# Reshaping an antibody Fv against a Microvirga NlpC/P60 family protein

Target sequence: MPQDRLAYLNALGSLPWSQENTCWHFVQRVRRDLFGVDDLPTIAPDLVSHPERRKAIFDSHSARSDWIEVKTPQDGDLAIMTKAHDLHVGIWLLVGSRGLIWHSDIGHNLVSETIMEVTQLRRWKLTFYRHA

Starting heavy- and light-chain variable domains: VH: DVQLQESGPSLVKPSQTLSLTCSVTGDRISSRSWSWIRKFPGNRLEYMGYVKRKGKANYNPSLKSRISITRDTSKNQYYLDLNSVTTEDTATYYCANLQFGYWGQGTLVTVSA VL: DIVLTQSPATLSVTPGNSVSLSCRASQSDEANHHWYQQKSHESPRLLIKYLLLRLSGIPSRFRGRGRGTRFRLSINSVETEDFGMYFCQQEDYYPHTFGGGTKLEIK

Here is the predicted structure of the unmutated complex.
């Protein structure tokens, strides 16, 4: 794996989206590879087709209490994007001096977006979480 | 380029502590997590544990009572201590960063009376 | 612990032919599978990460595949430099585990 962060993100993001390579897998792998931590559990990949379950599983998971909601994101924080029952996960990453929400979306290899793009253009409710 | 180099004794007597050092160049150990892996005679690999970026270690439960992984960021080194060794601990020991695929050359440690 | 069973234990091939190495996991739904090569007197070399991601500098003749409990490493048109040991690894469940290896040797 390349150590340059942008090269790393491009390499990891070149993986095709699948049940074995979801938005959750992307964030889990980035936290392992760039931050040296293994603090996101592996979840069942079939939740991709059942968005109505994702938010409930996130809210009730035993590891949930290890994560603290924060107002201002820092490098490595989770970006949780919700609509009704749907939940999509990304990660706030600094590339150079610029922080963006990086996530793997259906139909795309890798997407990086501003808070404004997520909240105003895509209309997600956005919440940031930091590991305690 | 990141390089890892194991150092320590090649022969340890049963019941003693096996102590190894991994010296890292080309990266700061405080920026990554770092692992110890061993390869037994017969080519079986065992993941022993790792030290996180912030200094906390996680261990293979099979070794938890005997293993300690620590580091010294000022020397850019991390360490393996394996207590109460037996002949079954004879193996080639590797230090590694598994996330990016960097491995030391390995050091054979023989546990023998 | 997750057991990774690699087969065959030894695979003999004439250079130029293609081979497929098998790794089977004791539990399903593993996505964090990796492949290593280890030649005599060398350290393990990471070839493929996350089932499919070939690392920089790894020849395109190496390809990973897998889903569920069944994972494979393909080597198209084996070259003499490819002989050695191959290990699979999982990082979905702690402790992380390795397969027992497949020796790729000249026929």
């Amino acid at each position: 794996m390349p150590q340059d962060r942008l090269a790393y993100l491009n390499a990891l993001g070149s993986l095709p989206w699948s049940q074995e390579n979801t938005c959750w897998h992307f964030v889990q792998r980035v936290r392992r590879d760039l931050f040296g931590v293994d603090d996101l559990p592996t979840i069942a990949p079939d939740l991709v087709s059942h968005p109505e379950r994702r938010k409930a599983i996130f809210d009730s998971h035993s590891a949930r209490s290890d994560w603290i909601e924060v107002k201002t994101p820092q490098d490595g924080d989770l970006a949780i994007m919700t609509k009704a029952h749907d939940l999509h996960v990304g990660i706030w990453l600094l590339v150079g001096s610029r922080g963006l929400i990086w996530h793997s979306d259906i139909g795309h290899n890798l997407v990086s977006e501003t808070i404004m793009e997520v909240t105003q253009l895509r209309r997600w409710k956005l919440t940031f979480y930091r590991h305690a | 380029d990141v390089q890892l180099q194991e150092s320590g004794p090649s022969l340890v007597k049963p019941s003693q502590t096996l102590s190894l050092t991994c010296s890292v160049t080309g990266d700061r150990i405080s920026s990554r997590s770092w692992s110890w892996i061993r390869k037994f005679p017969g080519n079986r690999l065992e993941y022993m544990g790792y030290v996180k970026r912030k200094g906390k270690a996680n261990y293979n439960p099979s070794l938890k009572s005997r293993i300690s992984i620590t580091r010294d960021t000022s020397k850019n080194q991390y360490y393996l201590d394996l207590n109460s060794v037996t002949t079954e601990d004879t193996a080639t020991y590797y230090c590694a960063n598994l996330q990016f695929g960097y491995w030391g050359q390995g050091t054979l440690v023989t546990v023998s009376a | 612990d997750i057991v990774l069973t690699q087969s065959p234990a030894t695979l003999s091939v004439t250079p130029g032919n293609s081979v497929s190495l098998s790794c089977r996991a004791s539990q399903s739904d593993e996505a964090n599978h990796h492949w290593y090569q280890q030649k005599s007197h060398e350290s393990p070399r990471l070839l493929i990460k996350y089932l499919l991601l070939r690392l920089s500098g790894i020849p395109s003749r190496f390809r990973g595949r897998g889903r569920g409990t069944r994972f494979r490493l393909s080597i198209n048109s084996v070259e003499t430099e490819d002989f050695g040991m191959y290990f699979c690894q999982q990082e979905d469940y702690y402790p992380h585990t390795f397969g027992g290896g497949t020796k790729l040797e000249i026929k």

The site on this NlpC/P60 protein centered on a helix bearing R29, R32 and D33 and on the following loop, G36 to D39. Around them lay the N-terminus, a nonpolar patch at A11, L12 and L15, and the polar residues E20, H25 and T42. Nothing was tested at the bench; all structures and binding effects were computed.

Numbering was sequential along each chain, and antibody residues are marked heavy-chain or light-chain. Each mutant was compared with the working design, the best found up to that point.

## 1. Heavy-chain Y50F with light-chain Y50Q and E91D

Heavy-chain Y50, in CDR-H2, only grazed the target. Light-chain Y50, in CDR-L2, packed against target L12 and R29 and hydrogen-bonded to D33, while light-chain E91, in CDR-L3, made a backbone hydrogen bond to target R32.

The substitutions were predicted to be highly detrimental to binding, and the mutant had no reliable pose. Losing the light-chain aromatic ring was one plausible cause, though the three changes could not be separated.

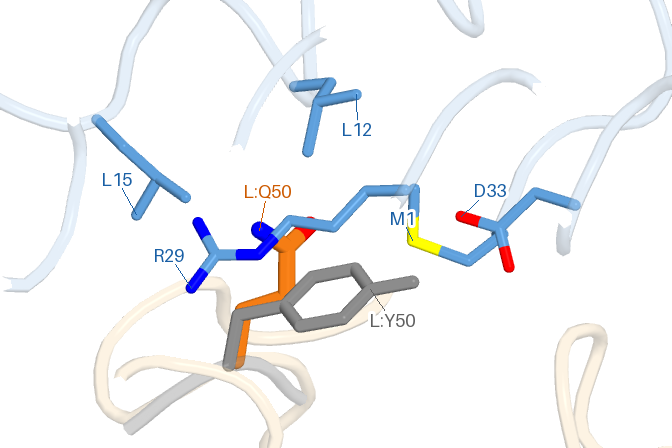
Light-chain Y50Q on the earlier pose near target L12, R29 and D33, with the old side chain gray, the new one orange and target residues blue. Throughout, dashed lines are the polar contacts of just the one model drawn; the text follows the consensus of the predictions, so the two can differ.

## 2. Heavy-chain Y102D with light-chain E91D

Heavy-chain Y102, in CDR-H3, packed against target Q3 and hydrogen-bonded to it. Light-chain E91 held target R32 through its backbone.

With both substitutions, binding would probably have been severely compromised. No dependable complex emerged. The short aspartates may have lacked the necessary reach, and they increased the binder's negative charge.

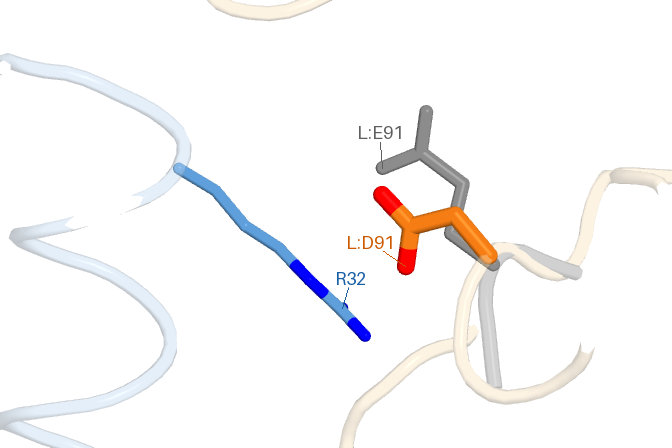
Light-chain E91D on the earlier pose beside target R32.

## 3. Heavy-chain Y102L with light-chain L53T

Heavy-chain Y102 again started against target Q3. Light-chain L53, in CDR-L2, lay on target M1, A11 and L15.

Modeling suggested a large loss of affinity, with no trustworthy placement of the mutant. Leucine cannot supply tyrosine's side-chain hydrogen bond, and threonine covers a nonpolar patch less well than leucine; either could have mattered.

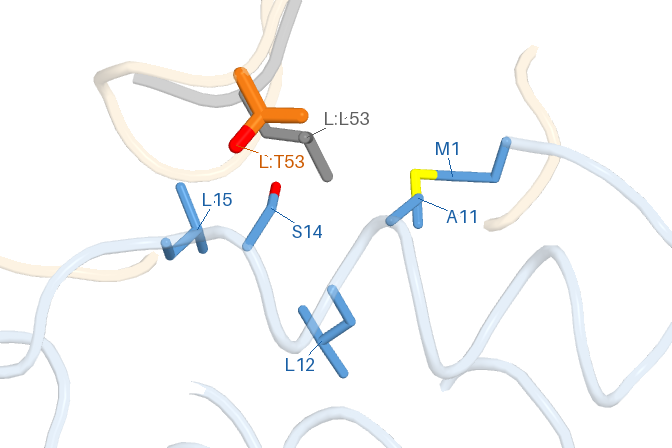
Light-chain L53T on the earlier pose near target M1, A11 and L15.

## 4. Heavy-chain Q99N and F100L

In CDR-H3, heavy-chain Q99 rested on target D33, and heavy-chain F100 covered target M1, P2 and Q3.

The pair was expected to tighten binding, and the mutant became the working design. The pose shifted, bringing heavy-chain N99 against target R32 and heavy-chain L100 against target G36. Heavy-chain R32 and S33 gained hydrogen bonds to the backbone of target F35 and G36, respectively, although some N-terminal packing was lost. The benefit may have come from this reseating more than from either side chain.

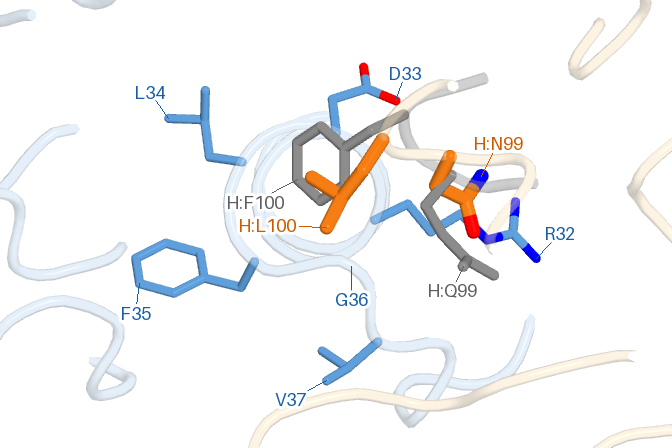
Heavy-chain Q99N and F100L near target R32, D33 and G36, with the old binder laid onto the new pose.

## 5. Heavy-chain S33H and N99Q with light-chain D92S

Heavy-chain S33, in CDR-H1, paired backbone to backbone with target G36, and heavy-chain N99 touched target R32. Light-chain D92, in CDR-L3, made a backbone hydrogen bond to target T42.

The modeled interface was likely better than that of the working design, and all three substitutions were kept. Both backbone bonds survived. Heavy-chain H33 added packing on target V37 and D38 and a bond to the D38 backbone, while the restored heavy-chain Q99 spanned target R32, G36 and V37. Light-chain H96 also gained a bond to target D38. Fuller coverage of this loop probably helped.

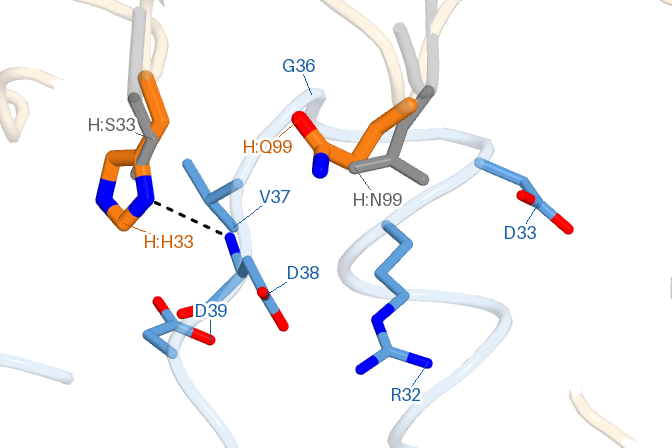
Heavy-chain S33H and N99Q near target R32, G36, V37 and D38.

## 6. Heavy-chain Y50L with light-chain S92V

Heavy-chain Y50 lay at the fringe of target D38, and light-chain S92 bonded through its backbone to target T42.

The predicted effect on binding was strongly unfavorable, and no credible pose was found. The contacts did not explain this, since one was marginal and the other needed no particular side chain.

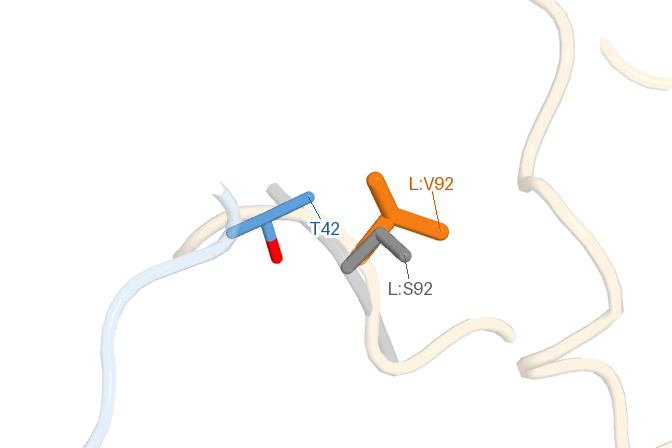
Light-chain S92V on the earlier pose beside target T42.

## 7. Heavy-chain R53G with light-chain N32K

Heavy-chain R53, in CDR-H2, packed on target V37 and hydrogen-bonded to H131, despite the like charge of target R31 nearby. Light-chain N32, in CDR-L1, hydrogen-bonded to target Q28 and R29.

Had these substitutions been made, binding would probably have suffered greatly. The mutant could not be placed with confidence. Glycine removed a contacting side chain, and lysine may have been repelled by the helix's arginines.

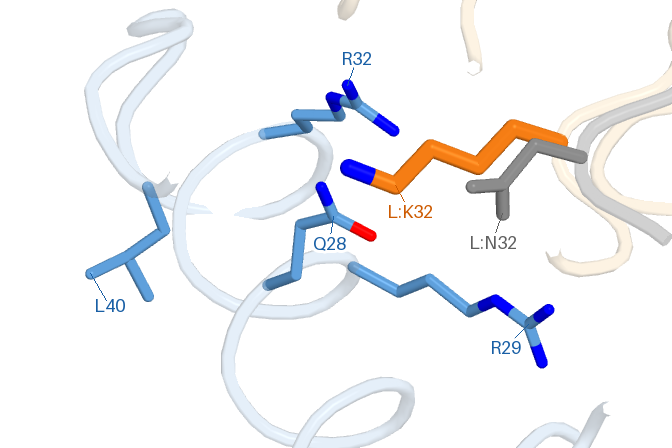
Light-chain N32K on the earlier pose near target Q28, R29 and R32.

## 8. Light-chain A31W and Y50K

Light-chain A31, in CDR-L1, touched target E20. Light-chain Y50 lay across target L12, R29 and D33, hydrogen-bonding to the last.

Modeling indicated that much affinity was lost, and the binding mode was unresolved. Tryptophan may have been too bulky, while lysine gave up the ring and brought positive charge toward target R29.

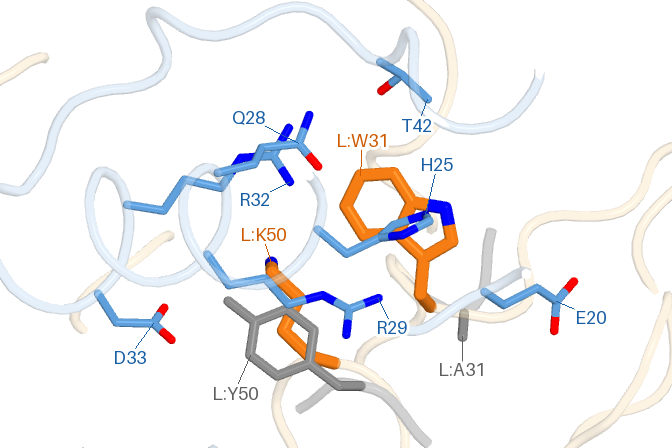
Light-chain A31W and Y50K on the earlier pose near target E20, R29 and D33.

## 9. Heavy-chain L100I with light-chain E91Q

Heavy-chain L100 packed on target G36. Light-chain E91 now engaged target R32 through packing and a salt bridge as well as its backbone, although it also sat near the acidic target D38.

These substitutions were expected to make binding much weaker. No reliable pose remained. Neutralizing the glutamate would remove the salt bridge, a likely cost, but isoleucine's different branching could also have contributed.

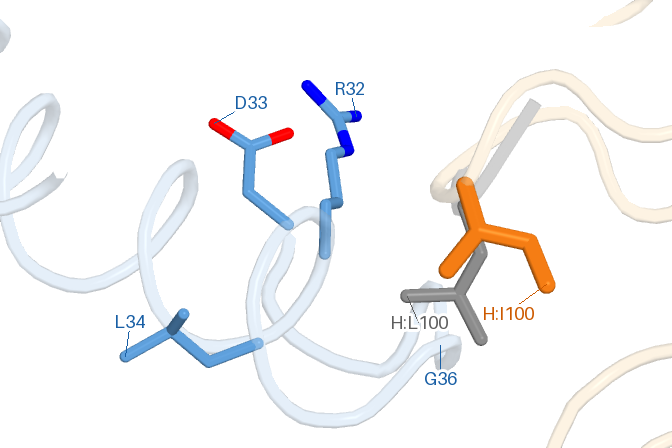
Heavy-chain L100I on the earlier pose near target D33, L34 and G36.

## 10. Light-chain E30N and A31G

In CDR-L1, light-chain E30 hydrogen-bonded to target H25, reached R29 through its backbone, and packed on T42 and P45. Light-chain A31 touched target E20.

The computed interface improved on that of the working design, so both substitutions were carried forward. Light-chain N30 bonded to target H25 through both side chain and backbone and still touched T42. Light-chain G31 took over the backbone bond to target R29. The smaller residues plausibly let the loop settle against the helix.

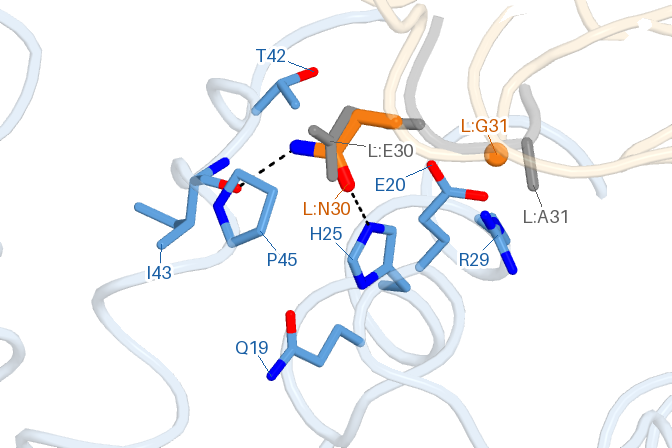
Light-chain E30N and A31G near target E20, H25, R29 and T42.

## 11. Light-chain Y50F and S92G

Light-chain Y50 still bridged target L12, R29 and D33. Light-chain S92 packed on target T42 and bonded to it through the backbone.

The pair was predicted to be very harmful to binding. Light-chain F50 touched only target R29, and light-chain G92 kept the backbone bond but lost its packing. Light-chain G31 and N32 also lost their bonds to target R29, and the latter exchanged target Q28 for R32. The tyrosine hydroxyl, anchored on target D33, may have organized this region, though its role was not isolated.

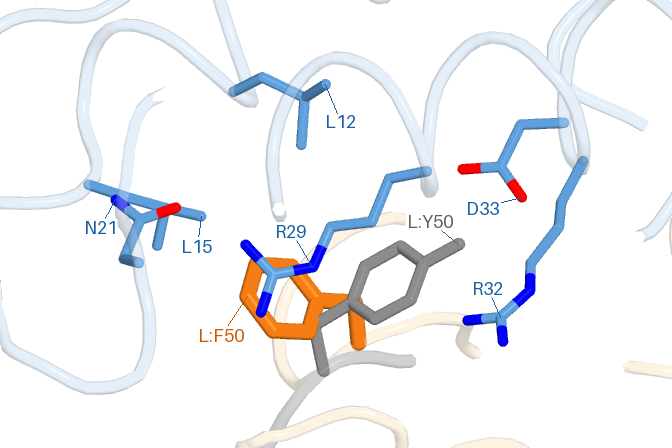
Light-chain Y50F near target L12, R29 and D33.

## 12. Heavy-chain Y50L with light-chain S28N

Heavy-chain Y50 made only glancing contact with target D38. Light-chain S28, in CDR-L1, hydrogen-bonded to target E20.

Binding would probably have been badly impaired, and the pose was uncertain. Asparagine might have misaligned the bond to target E20. However, heavy-chain Y50L had now appeared in two poor mutants, hinting at a structural role for that tyrosine.

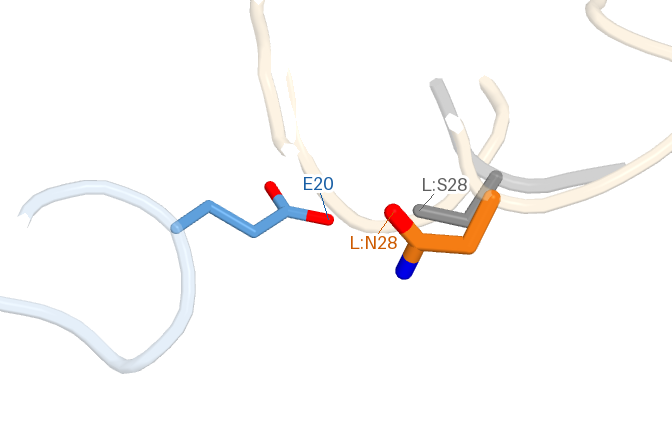
Light-chain S28N on the earlier pose beside target E20.

## 13. Heavy-chain Q99D with light-chain H96K

Heavy-chain Q99 packed on target R32, G36 and V37. Light-chain H96, in CDR-L3, hydrogen-bonded to target D38.

Modeling suggested a steep fall in affinity and yielded no convincing complex. Asparagine had been tolerated at heavy-chain position 99, so aspartate's charge, near target D33 and D38, was more suspect than its length. Lysine may also have fitted poorly.

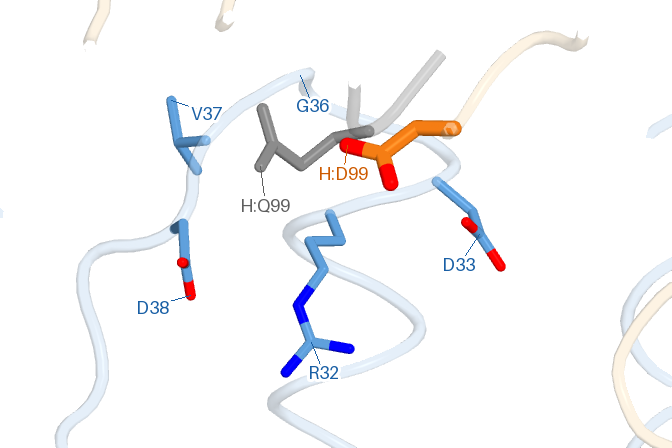
Heavy-chain Q99D near target R32, D33, G36 and D38.

## 14. Heavy-chain N97Q and L100F with light-chain S92T

Heavy-chain N97, in CDR-H3, hydrogen-bonded to the backbone of target G36, on which heavy-chain L100 packed. Light-chain S92 held target T42 by packing and a backbone bond.

These substitutions were expected to strengthen binding, and the mutant became the working design. Heavy-chain Q97 kept its bond and added packing on target G36. The restored heavy-chain F100 covered target M1 and D33 through G36, a different footprint from its original one. Light-chain T92 retained only packing, and light-chain H96 lost its bond to target D38. Broader burial at the helix end probably outweighed those losses.

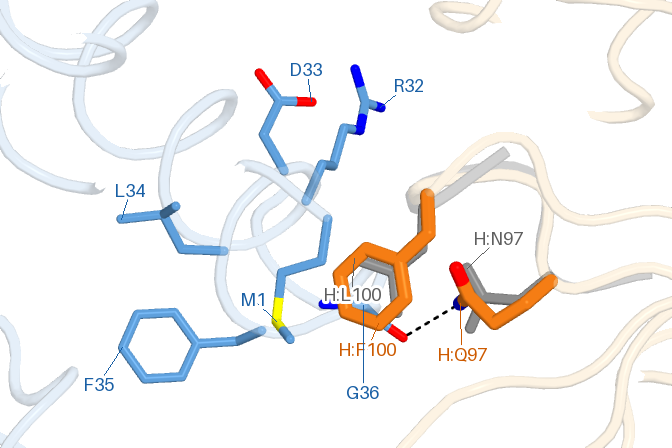
Heavy-chain N97Q and L100F near target M1, D33, L34, F35 and G36.

## 15. Heavy-chain S31I with light-chain Y50H

Heavy-chain S31, in CDR-H1, skimmed target F35 and V37. Light-chain Y50 retained its packing on target L12 and R29 and its bond to D33.

The modeled interface was likely far poorer than that of the working design, with no dependable pose. Histidine may have been too short to both cover target L12 and reach D33, although isoleucine could have crowded the neighboring loop.

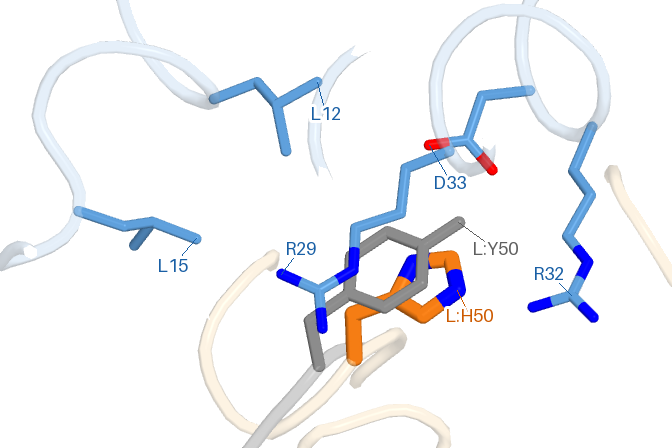
Light-chain Y50H on the earlier pose near target L12, R29 and D33.

## What the predictions favored

The best design was mutant 14: VH: DVQLQESGPSLVKPSQTLSLTCSVTGDRISSRHWSWIRKFPGNRLEYMGYVKRKGKANYNPSLKSRISITRDTSKNQYYLDLNSVTTEDTATYYCAQLQFGYWGQGTLVTVSA VL: DIVLTQSPATLSVTPGNSVSLSCRASQSDNGNHHWYQQKSHESPRLLIKYLLLRLSGIPSRFRGRGRGTRFRLSINSVETEDFGMYFCQQETYYPHTFGGGTKLEIK

It differed from the start by heavy-chain S33H and N97Q and light-chain E30N, A31G and D92T. Its interface was modeled with confidence, and its predicted binding was far better.

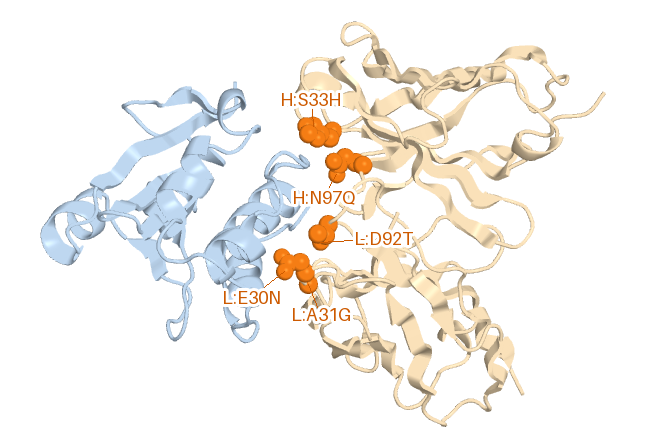
The final complex, with the target pale blue, the binder pale orange and side chains that differ from the start as orange spheres.

Because substitutions always came in groups, individual preferences remained inferences. On the target helix, the predictions favored light-chain Y50 across L12, R29 and D33, light-chain E91 paired with R32, and light-chain K49 paired with D33. Small or neutral polar residues, light-chain N30, G31 and N32, suited target H25, Q28 and R29. Light-chain L52 and L53 covered the nonpolar patch.

Around target F35 to D38, the predictions favored backbone hydrogen bonding from heavy-chain R32, H33 and Q97, with close packing by the neutral heavy-chain Q99 and aromatic F100. They disfavored mutants that replaced either Y50 or heavy-chain Y102, shortened or neutralized light-chain E91, added bulk or positive charge near target R29, or placed an acid at heavy-chain position 99.